# Substitutions in a minibinder against a Tistrella DUF2218 protein

The starting design is an 88-residue minibinder that lays its first helix against a mostly helical face of its target, a DUF2218 domain-containing protein from Tistrella.

Target sequence: MPRSEARVVTQLGQRYMTLLCRHFRHKVPAEVTGDTARADFPWGAVARMAATPDHLQVTCTAGNPADLARTQDVIAIHLARFAFRDKPEIIWQPLPD

Starting design: NDFKAKFDEKTNEFSSPWGGAYIAALLGDYELFSYKILSHEKKGDTLILIVKFHGIDFDTKKEVNGIARVTMKAKNFKAISSEVLSKN

Computed backbone of the complex, before any changes:
């Protein structure tokens, strides 16, 4: 399955992860567990997040490249909204299948 | 994107449940339980809202009730700034 990841450099990773997950929970299954979170999208994609003090790691998995890109875009748009002061870069790197 | 909302100037409300995301982003120092838009003002291409809010401060972990001025683009609600006016 197509996969990608982003390492988002920020001191506010836990905060953004919590805000993202609370936002997504209105429409999709989403939960925060400690330093990690998961959201399950209706097109079969999964986003997994892990927060550390200096970054937020995001990993997306989807059934095809188009759905992977869709998932990446949803994460990036919402994260950029929450991080409007901080404006961290979000750069997606493909992962081997 | 299907997540866009409209702002109703008569009711001080966003037209969809996703409208809350614009407020949550501008008050992102808090994990919000609730908010209420008390008033609005349009100045050119900006929308300025006075918002009563209730939540947990992410830094102090304490419950907060406050009033904030939040500023966004009027067309797409892109965040510009926020300022807490009072809190307890």
């Amino acid at each position: 399955m197509p996969r990608s990841e982003a390492r988002v450099v920020t001191q506010l990773g836990q905060r953004y992860m919590t805000l993202l997950c609370r936002h997504f929970r209105h429409k999709v299954p989403a939960e925060v567990t400690g330093d990690t979170a998961r959201a399950d999208f209706p097109w079969g994609a999964v986003a997994r997040m892990a927060a550390t003090p200096d970054h937020l790691q995001v990993t997306c998995t989807a059934g095809n490249p188009a759905d992977l890109a869709r998932t990446q875009d949803v994460i990036a748009i919402h994260l950029a909204r929450f991080a409007f002061r901080d404006k961290p870069e979000i750069i997606w790197q493909p992962l081997p299948d | 994107n299907d997540f866009k909302a409209k702002f109703d100037e008569k009711t001080n409300e966003f037209s969809s449940p996703w409208g809350g995301a614009y407020i949550a982003a501008l008050l992102g120092d808090y994990e919000l339980f609730s908010y209420k838009i008390l008033s609005h003002e349009k100045k050119g291409d900006t929308l300025i809202l006075i918002v009563k809010f209730h939540g947990i401060d992410f830094d102090t972990k304490k419950e907060v009730n406050g009033i904030a001025r939040v500023t966004m683009k009027a067309k797409n609600f892109k965040a510009i700034s926020s300022e807490v006016l009072s809190k307890n």

Along that helix, binder Trp18, Ala21, Tyr22, Ala25 and Leu26 meet a patch formed by target His23, Lys27, Arg81, Phe82 and Phe84. Binder Phe58 reaches from a loop to target Arg15, Thr18 and Leu19, while acidic side chains pair with target Arg15, Arg22 and Arg85.

All structures and binding effects here are computed, not measured. Each candidate makes substitutions in the baseline, the best binder design up to that point.

## 1. Alanine 24 to tyrosine, phenylalanine 58 to alanine

Binder Ala24 grazes target Phe82, and binder Phe58 covers target Arg15, Thr18 and Leu19. What comes of adding one ring and removing another?

Prediction: Binding is much weaker, and the candidate finds no reliable placement. Lost packing at 58 or crowding at 24 could be responsible.

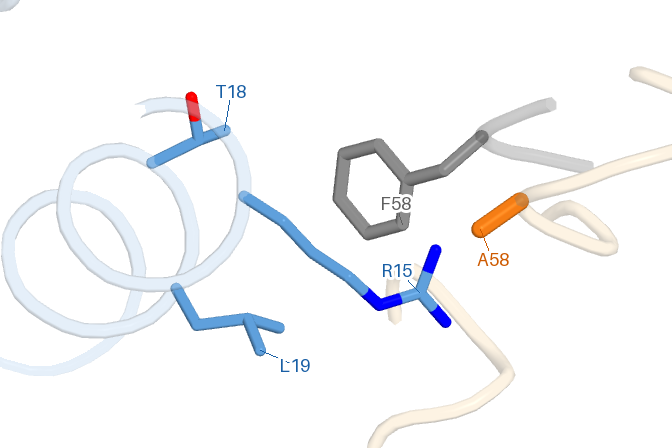
Phenylalanine 58 to alanine, with the old side chain gray, the new one orange, and target Arg15, Thr18 and Leu19 blue. These views use one predicted model apiece and draw its polar contacts as dashes; some don't hold up in repeat predictions, and the text doesn't count them.

## 2. Phenylalanine 3 to tyrosine, phenylalanine 58 to leucine

Binder Phe3 just reaches target His78. How does a hydroxyl there fare when leucine also replaces the ring lying on target Arg15, Thr18 and Leu19?

Prediction: The pair is deleterious. The modelled arrangement is uncertain, so contacts cannot explain why.

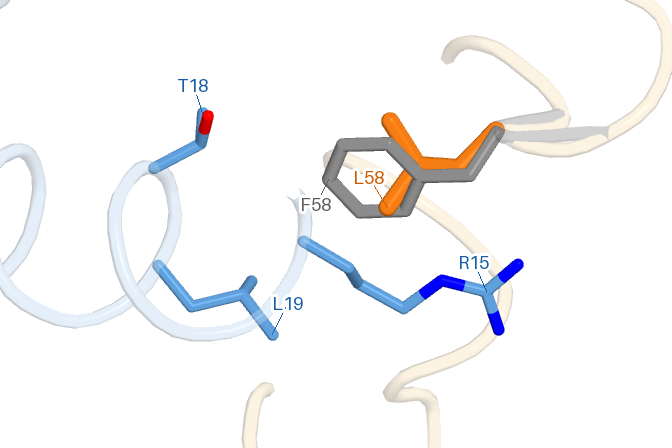
Phenylalanine 58 to leucine, overlaid on the earlier design's pose, with target Arg15, Thr18 and Leu19.

## 3. Glycine 28 to asparagine, lysine 78 to glutamine

In the binder's loops, Gly28 brushes target Arg15 and Leu19, while binder Lys78 has no lasting partner. What do two amides do here?

Prediction: Affinity increases greatly, and both substitutions enter the baseline. Asn28 hydrogen-bonds to target Arg85 and the backbone of target Phe82, while Gln78 stays unengaged. The new bonds are a plausible cause, though less positive charge near an arginine-rich surface could also help.

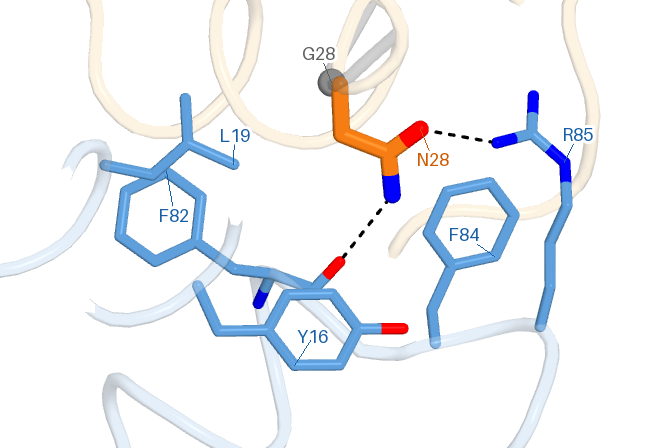
Glycine 28 to asparagine, with target Tyr16, Leu19, Phe82, Phe84 and Arg85.

## 4. Alanine 25 to asparagine, phenylalanine 58 to valine

Binder Ala25 rests against target Arg81 and Phe82, and binder Phe58 against target Arg15, Thr18 and Leu19. What if the first grows and the second shrinks?

Prediction: The candidate binds far worse. No dependable complex emerges; a cramped amide or valine's short reach might be at fault.

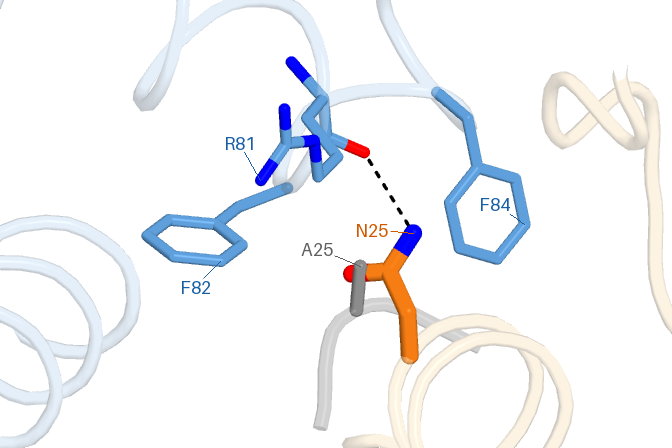
Alanine 25 to asparagine, with target Arg81, Phe82 and Phe84.

## 5. Alanine 21 to phenylalanine

On the binder helix, Ala21 touches target His23. How does a ring compare with its methyl group?

Prediction: Binding is stronger, and Phe21 is carried forward. The ring spans target His23, His78, Arg81 and Phe82, probably filling space that alanine leaves empty. Binder Asn76 and Phe77 gain backbone hydrogen bonds to target Arg81, although binder Tyr22 and Glu31 lose some packing.

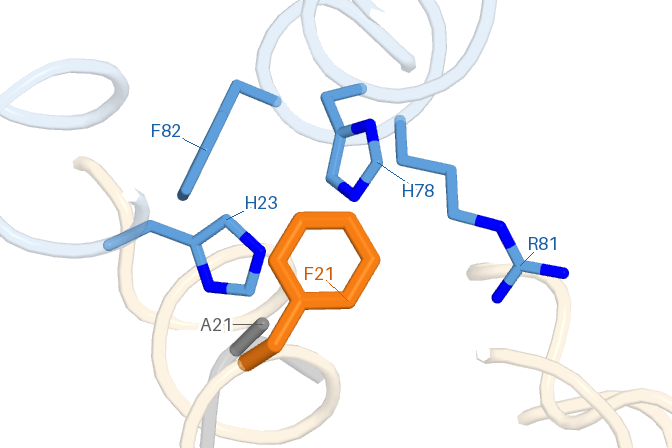
Alanine 21 to phenylalanine, with target His23, His78, Arg81 and Phe82.

## 6. Tyrosine 22 to arginine, phenylalanine 77 to glutamine

Target Arg81 has a light touch from binder Tyr22 and a backbone hydrogen bond from binder Phe77. What follows when both rings become flexible polar side chains?

Prediction: Affinity decreases. Binder Arg22 puts positive charge beside target Arg81, and the backbone bonds from binder positions 76 and 77 disappear. Repulsion may displace the target arginine, but either substitution could contribute.

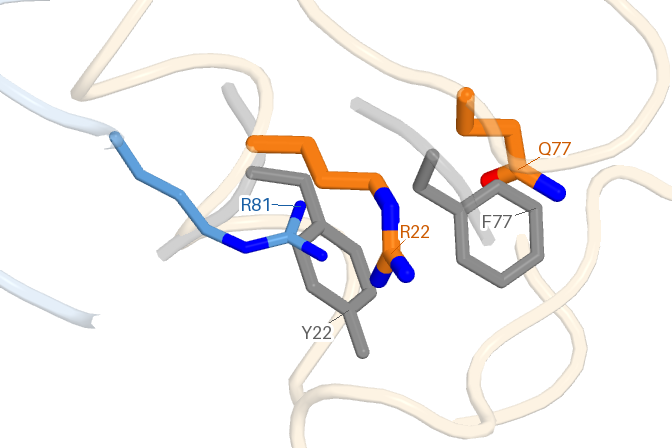
Phenylalanine 77 to glutamine and tyrosine 22 to arginine, with target Arg81.

## 7. Alanine 25 to tyrosine

Binder Ala25, a helical turn beyond Phe21, contacts target Arg81 and Phe82. Does a ring suit this position?

Prediction: It is highly damaging. Tyr25 keeps those contacts and hydrogen-bonds to target His78, but binder Phe21 leaves target His78 and Arg81, and binder Trp18 leaves target His23. Both now touch target His26, suggesting that the added bulk pushes them out of place.

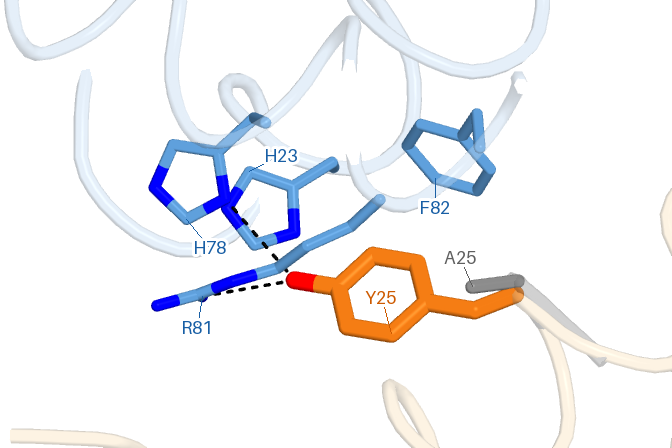
Alanine 25 to tyrosine, with target His23, His78, Arg81 and Phe82.

## 8. Phenylalanine 21 to valine, phenylalanine 77 to isoleucine

Binder Phe21 lies among target His23, His78, Arg81 and Phe82, and the backbone of binder Phe77 bonds to that arginine. How do branched aliphatic replacements fare?

Prediction: This candidate binds worse. Val21 misses target His78, and the backbone bonds from binder positions 76 and 77 vanish. Either loss may outweigh the renewed packing of binder Tyr22 against target Arg81.

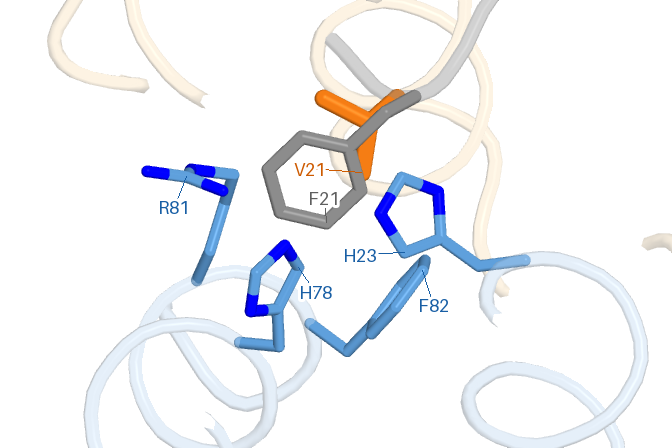
Phenylalanine 21 to valine, with target His23, His78, Arg81 and Phe82.

## 9. Glutamate 31 to glutamine

Glu31, on the binder's first strand, lies against target Arg22 and forms a salt bridge with it. What does removing the charge do?

Prediction: The substitution is neutral, and the baseline keeps glutamate. Gln31 only skims target Thr18 and Arg22. The salt bridge apparently adds little, perhaps because water competes for both charges.

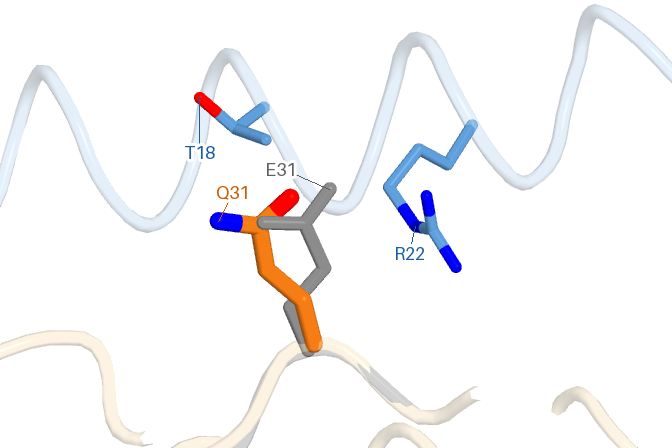
Glutamate 31 to glutamine, with target Thr18 and Arg22.

## 10. Asparagine 28 to glutamine

Binder Asn28 hydrogen-bonds to target Arg85 and the target Phe82 backbone. Does one extra methylene matter?

Prediction: Binding is weaker. Gln28 retains the bond to target Phe82 but merely leans on Arg85. Binder Ala24 gains packing, while binder Ala25, Leu26 and Phe77 lose contacts. The shorter amide seems to fit this spacing better.

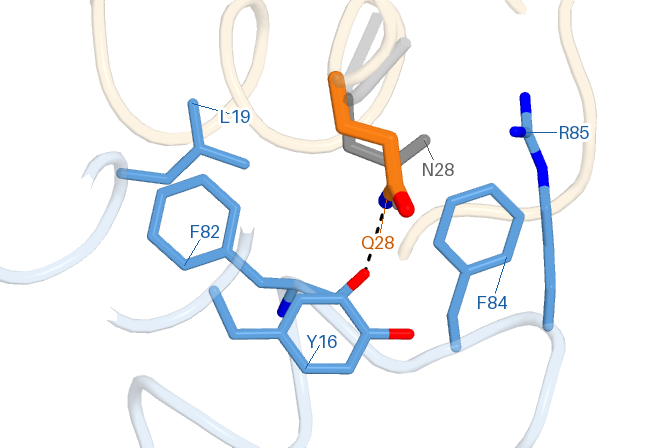
Asparagine 28 to glutamine, with target Tyr16, Leu19, Phe82, Phe84 and Arg85.

## 11. Alanine 25 to arginine, aspartate 29 to threonine

Binder Ala25 sits against target Arg81 and Phe82, and binder Asp29 pairs with target Arg15. What is the effect of a more positive surface?

Prediction: Affinity decreases sharply, and the binder's position becomes uncertain. Crowding, charge repulsion and removal of a salt bridge are all possible causes.

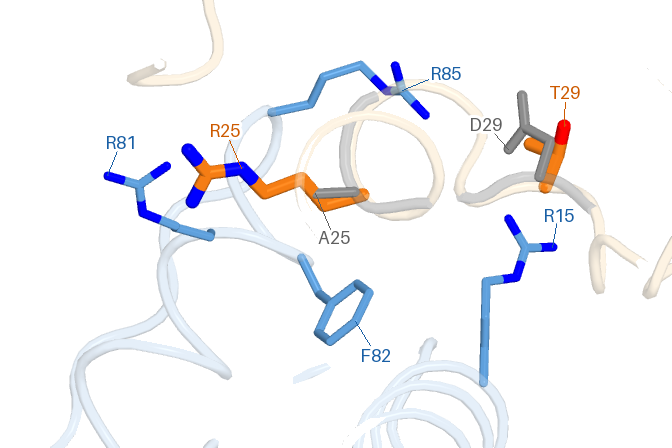
Alanine 25 to arginine and aspartate 29 to threonine, overlaid on the earlier design's pose, with target Arg15, Arg81, Phe82 and Arg85.

## 12. Alanine 79 to tyrosine

From a binder loop, Ala79 touches target Phe84. What happens when ring meets ring?

Prediction: The substitution is strongly deleterious. Tyr79 still contacts target Phe84, so the contacts leave the drop unexplained.

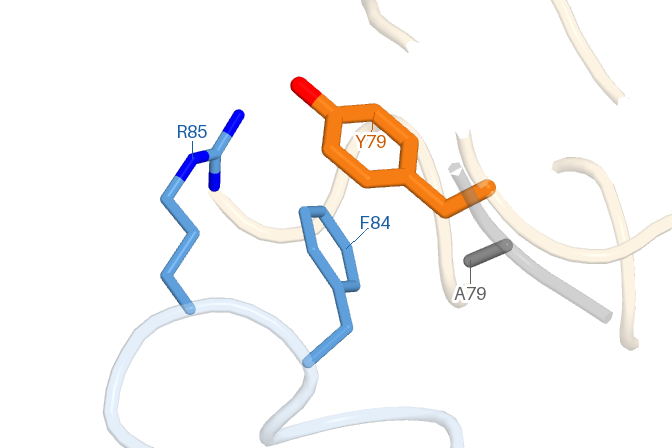
Alanine 79 to tyrosine, with target Phe84 and Arg85.

## 13. Phenylalanine 21 to leucine, phenylalanine 58 to tyrosine

Binder Phe21 meets target His23, His78, Arg81 and Phe82; binder Phe58 meets target Arg15, Thr18 and Leu19. How do two conservative substitutions perform?

Prediction: Together they bind much worse. Leu21 misses target His78 and Arg81, and binder Ala25 also loses that arginine, while Tyr58 keeps its partners. Reduced packing at 21 or a poorly accommodated hydroxyl at 58 could account for this.

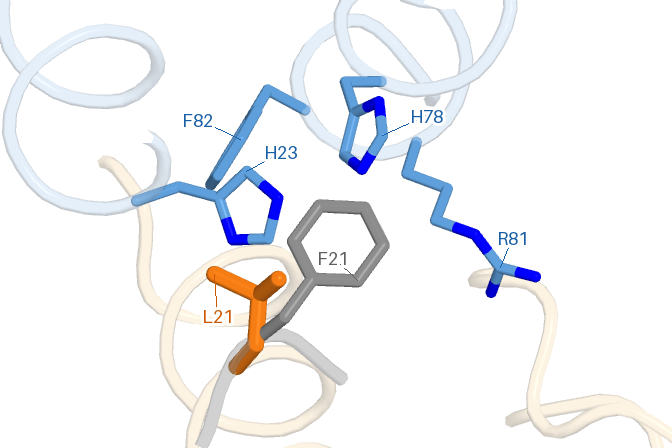
Phenylalanine 21 to leucine, with target His23, His78, Arg81 and Phe82.

## 14. Glutamate 31 to histidine, phenylalanine 77 to tyrosine

Binder Glu31 pairs with target Arg22, and binder Phe77 bonds through its backbone to target Arg81. What do an imidazole and a hydroxyl bring?

Prediction: The combination is damaging. His31 trades the salt bridge for a hydrogen bond, Tyr77 keeps the backbone bond, and binder Tyr22 regains packing against target Arg81. Since candidate 9 tolerates losing the same salt bridge, the contacts offer no clear explanation.

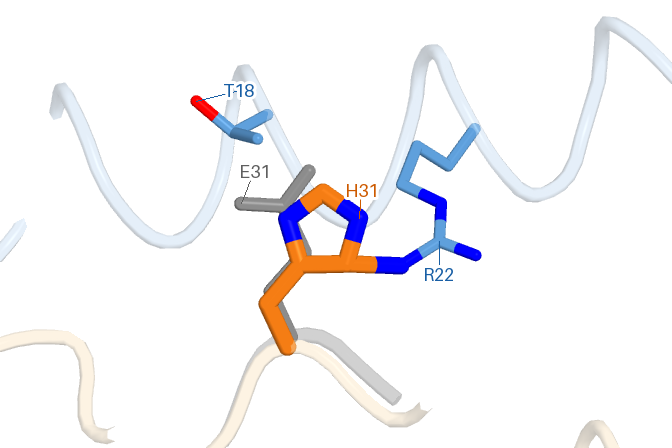
Glutamate 31 to histidine, with target Thr18 and Arg22.

## 15. Leucine 26 to alanine, asparagine 76 to aspartate

Leu26 on the binder helix rests on target Phe84, and the backbone of binder Asn76 bonds to target Arg81. What results from trimming one and charging the other?

Prediction: The pair is highly advantageous and joins the baseline. Ala26 only grazes target Phe84 and Arg85, Asp76 keeps the backbone bond, and binder Gln78 now lies against target Arg81 and hydrogen-bonds to it. Less bulk may let the loop settle, or the acid may attract the arginine; neither substitution is tested alone.

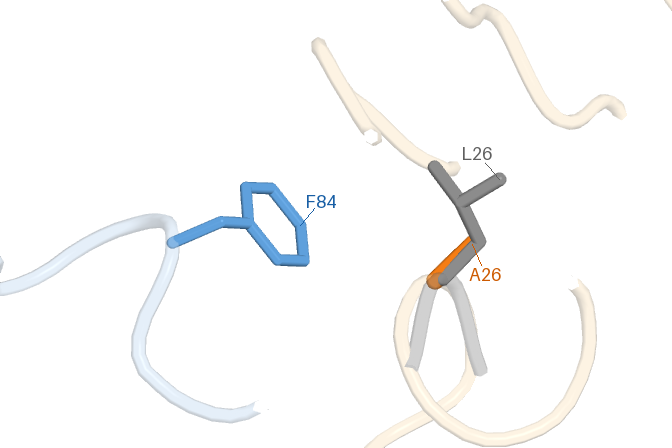
Leucine 26 to alanine, with target Phe84.

## 16. Tryptophan 18 to glutamine, leucine 32 to aspartate

Binder Trp18 contacts target His23 and His78, while binder Leu32 makes a backbone hydrogen bond to target Arg22. How do polar replacements compare?

Prediction: Affinity decreases. Asp32 forms a salt bridge with target Arg22, but Gln18 merely brushes target Lys27, and binder Gln78 loses its hydrogen bond to target Arg81. The new ion pair may not repay the lost aromatic packing.

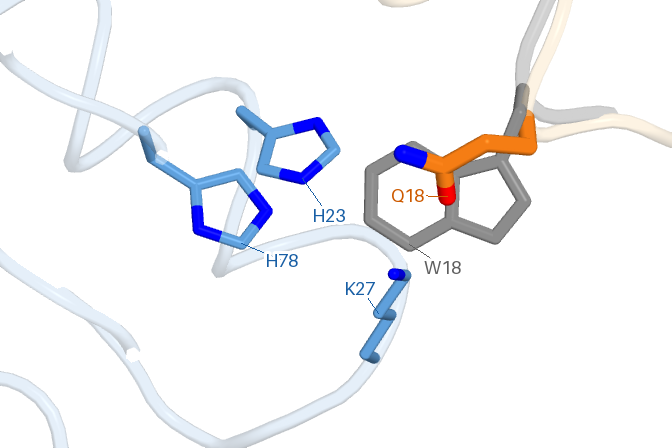
Tryptophan 18 to glutamine, with target His23, Lys27 and His78.

## 17. Glutamate 31 to aspartate, threonine 46 to isoleucine

Binder Glu31 pairs with target Arg22; Thr46, on the binder's second strand, has no persistent target contact. What do a shorter acid and a nonpolar side chain change?

Prediction: The pair is tolerated, with about the same affinity, and is not carried forward. Asp31 preserves the salt bridge and Ile46 stays unengaged. Binder Trp18 loses target His78 and binder Leu32 loses its backbone bond, at no evident net cost.

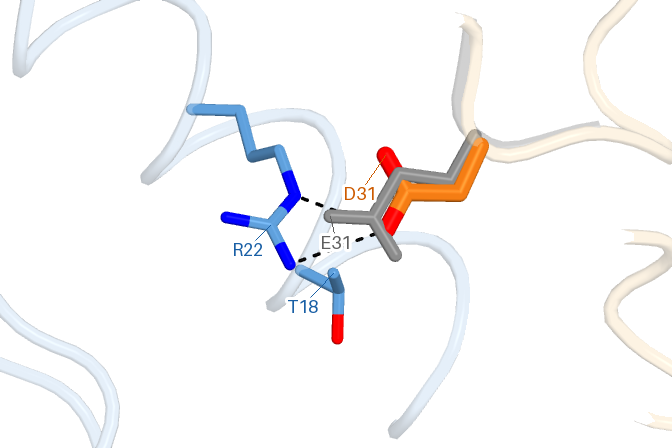
Glutamate 31 to aspartate, with target Thr18 and Arg22.

## The resulting design and what the target favors

Candidate 15 is the best overall and is predicted to bind far better than the starting design. It differs from the start in carrying Phe21, Ala26, Asn28, Asp76 and Gln78, and its interface is modelled with confidence.

Final design: NDFKAKFDEKTNEFSSPWGGFYIAAALNDYELFSYKILSHEKKGDTLILIVKFHGIDFDTKKEVNGIARVTMKAKDFQAISSEVLSKN

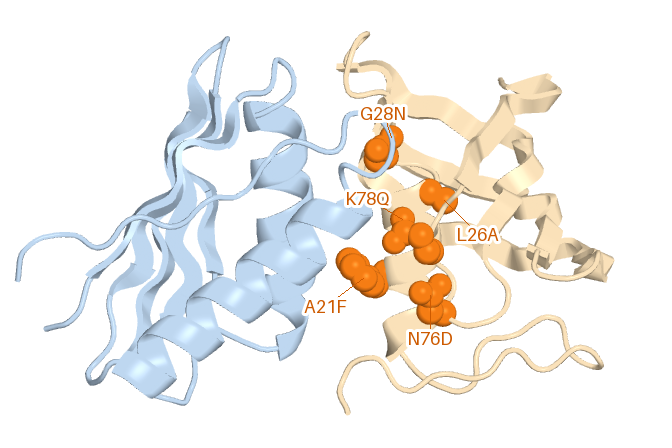
The final complex, with the target pale blue, the binder pale orange and side chains that differ from the start as orange spheres.

The predictions favor aromatic packing beside small residues. Binder position 21 does best with phenylalanine, which spans target His23, His78, Arg81 and Phe82. Binder Trp18, against the target histidines, and binder Phe58, against target Arg15, Thr18 and Leu19, also look worth keeping, although their replacements always come with a second substitution. Alanine is favored at binder positions 25 and 79, where tyrosine alone greatly weakens predicted binding.

Around this core, the predictions favor polar groups matched to the target's arginines. Binder position 28 prefers asparagine to the longer glutamine for linking target Arg85 and the Phe82 backbone. Binder residues 76 to 78 hold target Arg81, with binder Asp76 and Ala26 favored as a pair. Binder Asp29 and Asp59 engage target Arg15, while binder position 31, facing target Arg22, accepts either acid or glutamine.

The predictions argue against bulk at binder positions 25 and 79 and, less certainly, against removing the interface's aromatic rings or adding positive charge near the target's arginines.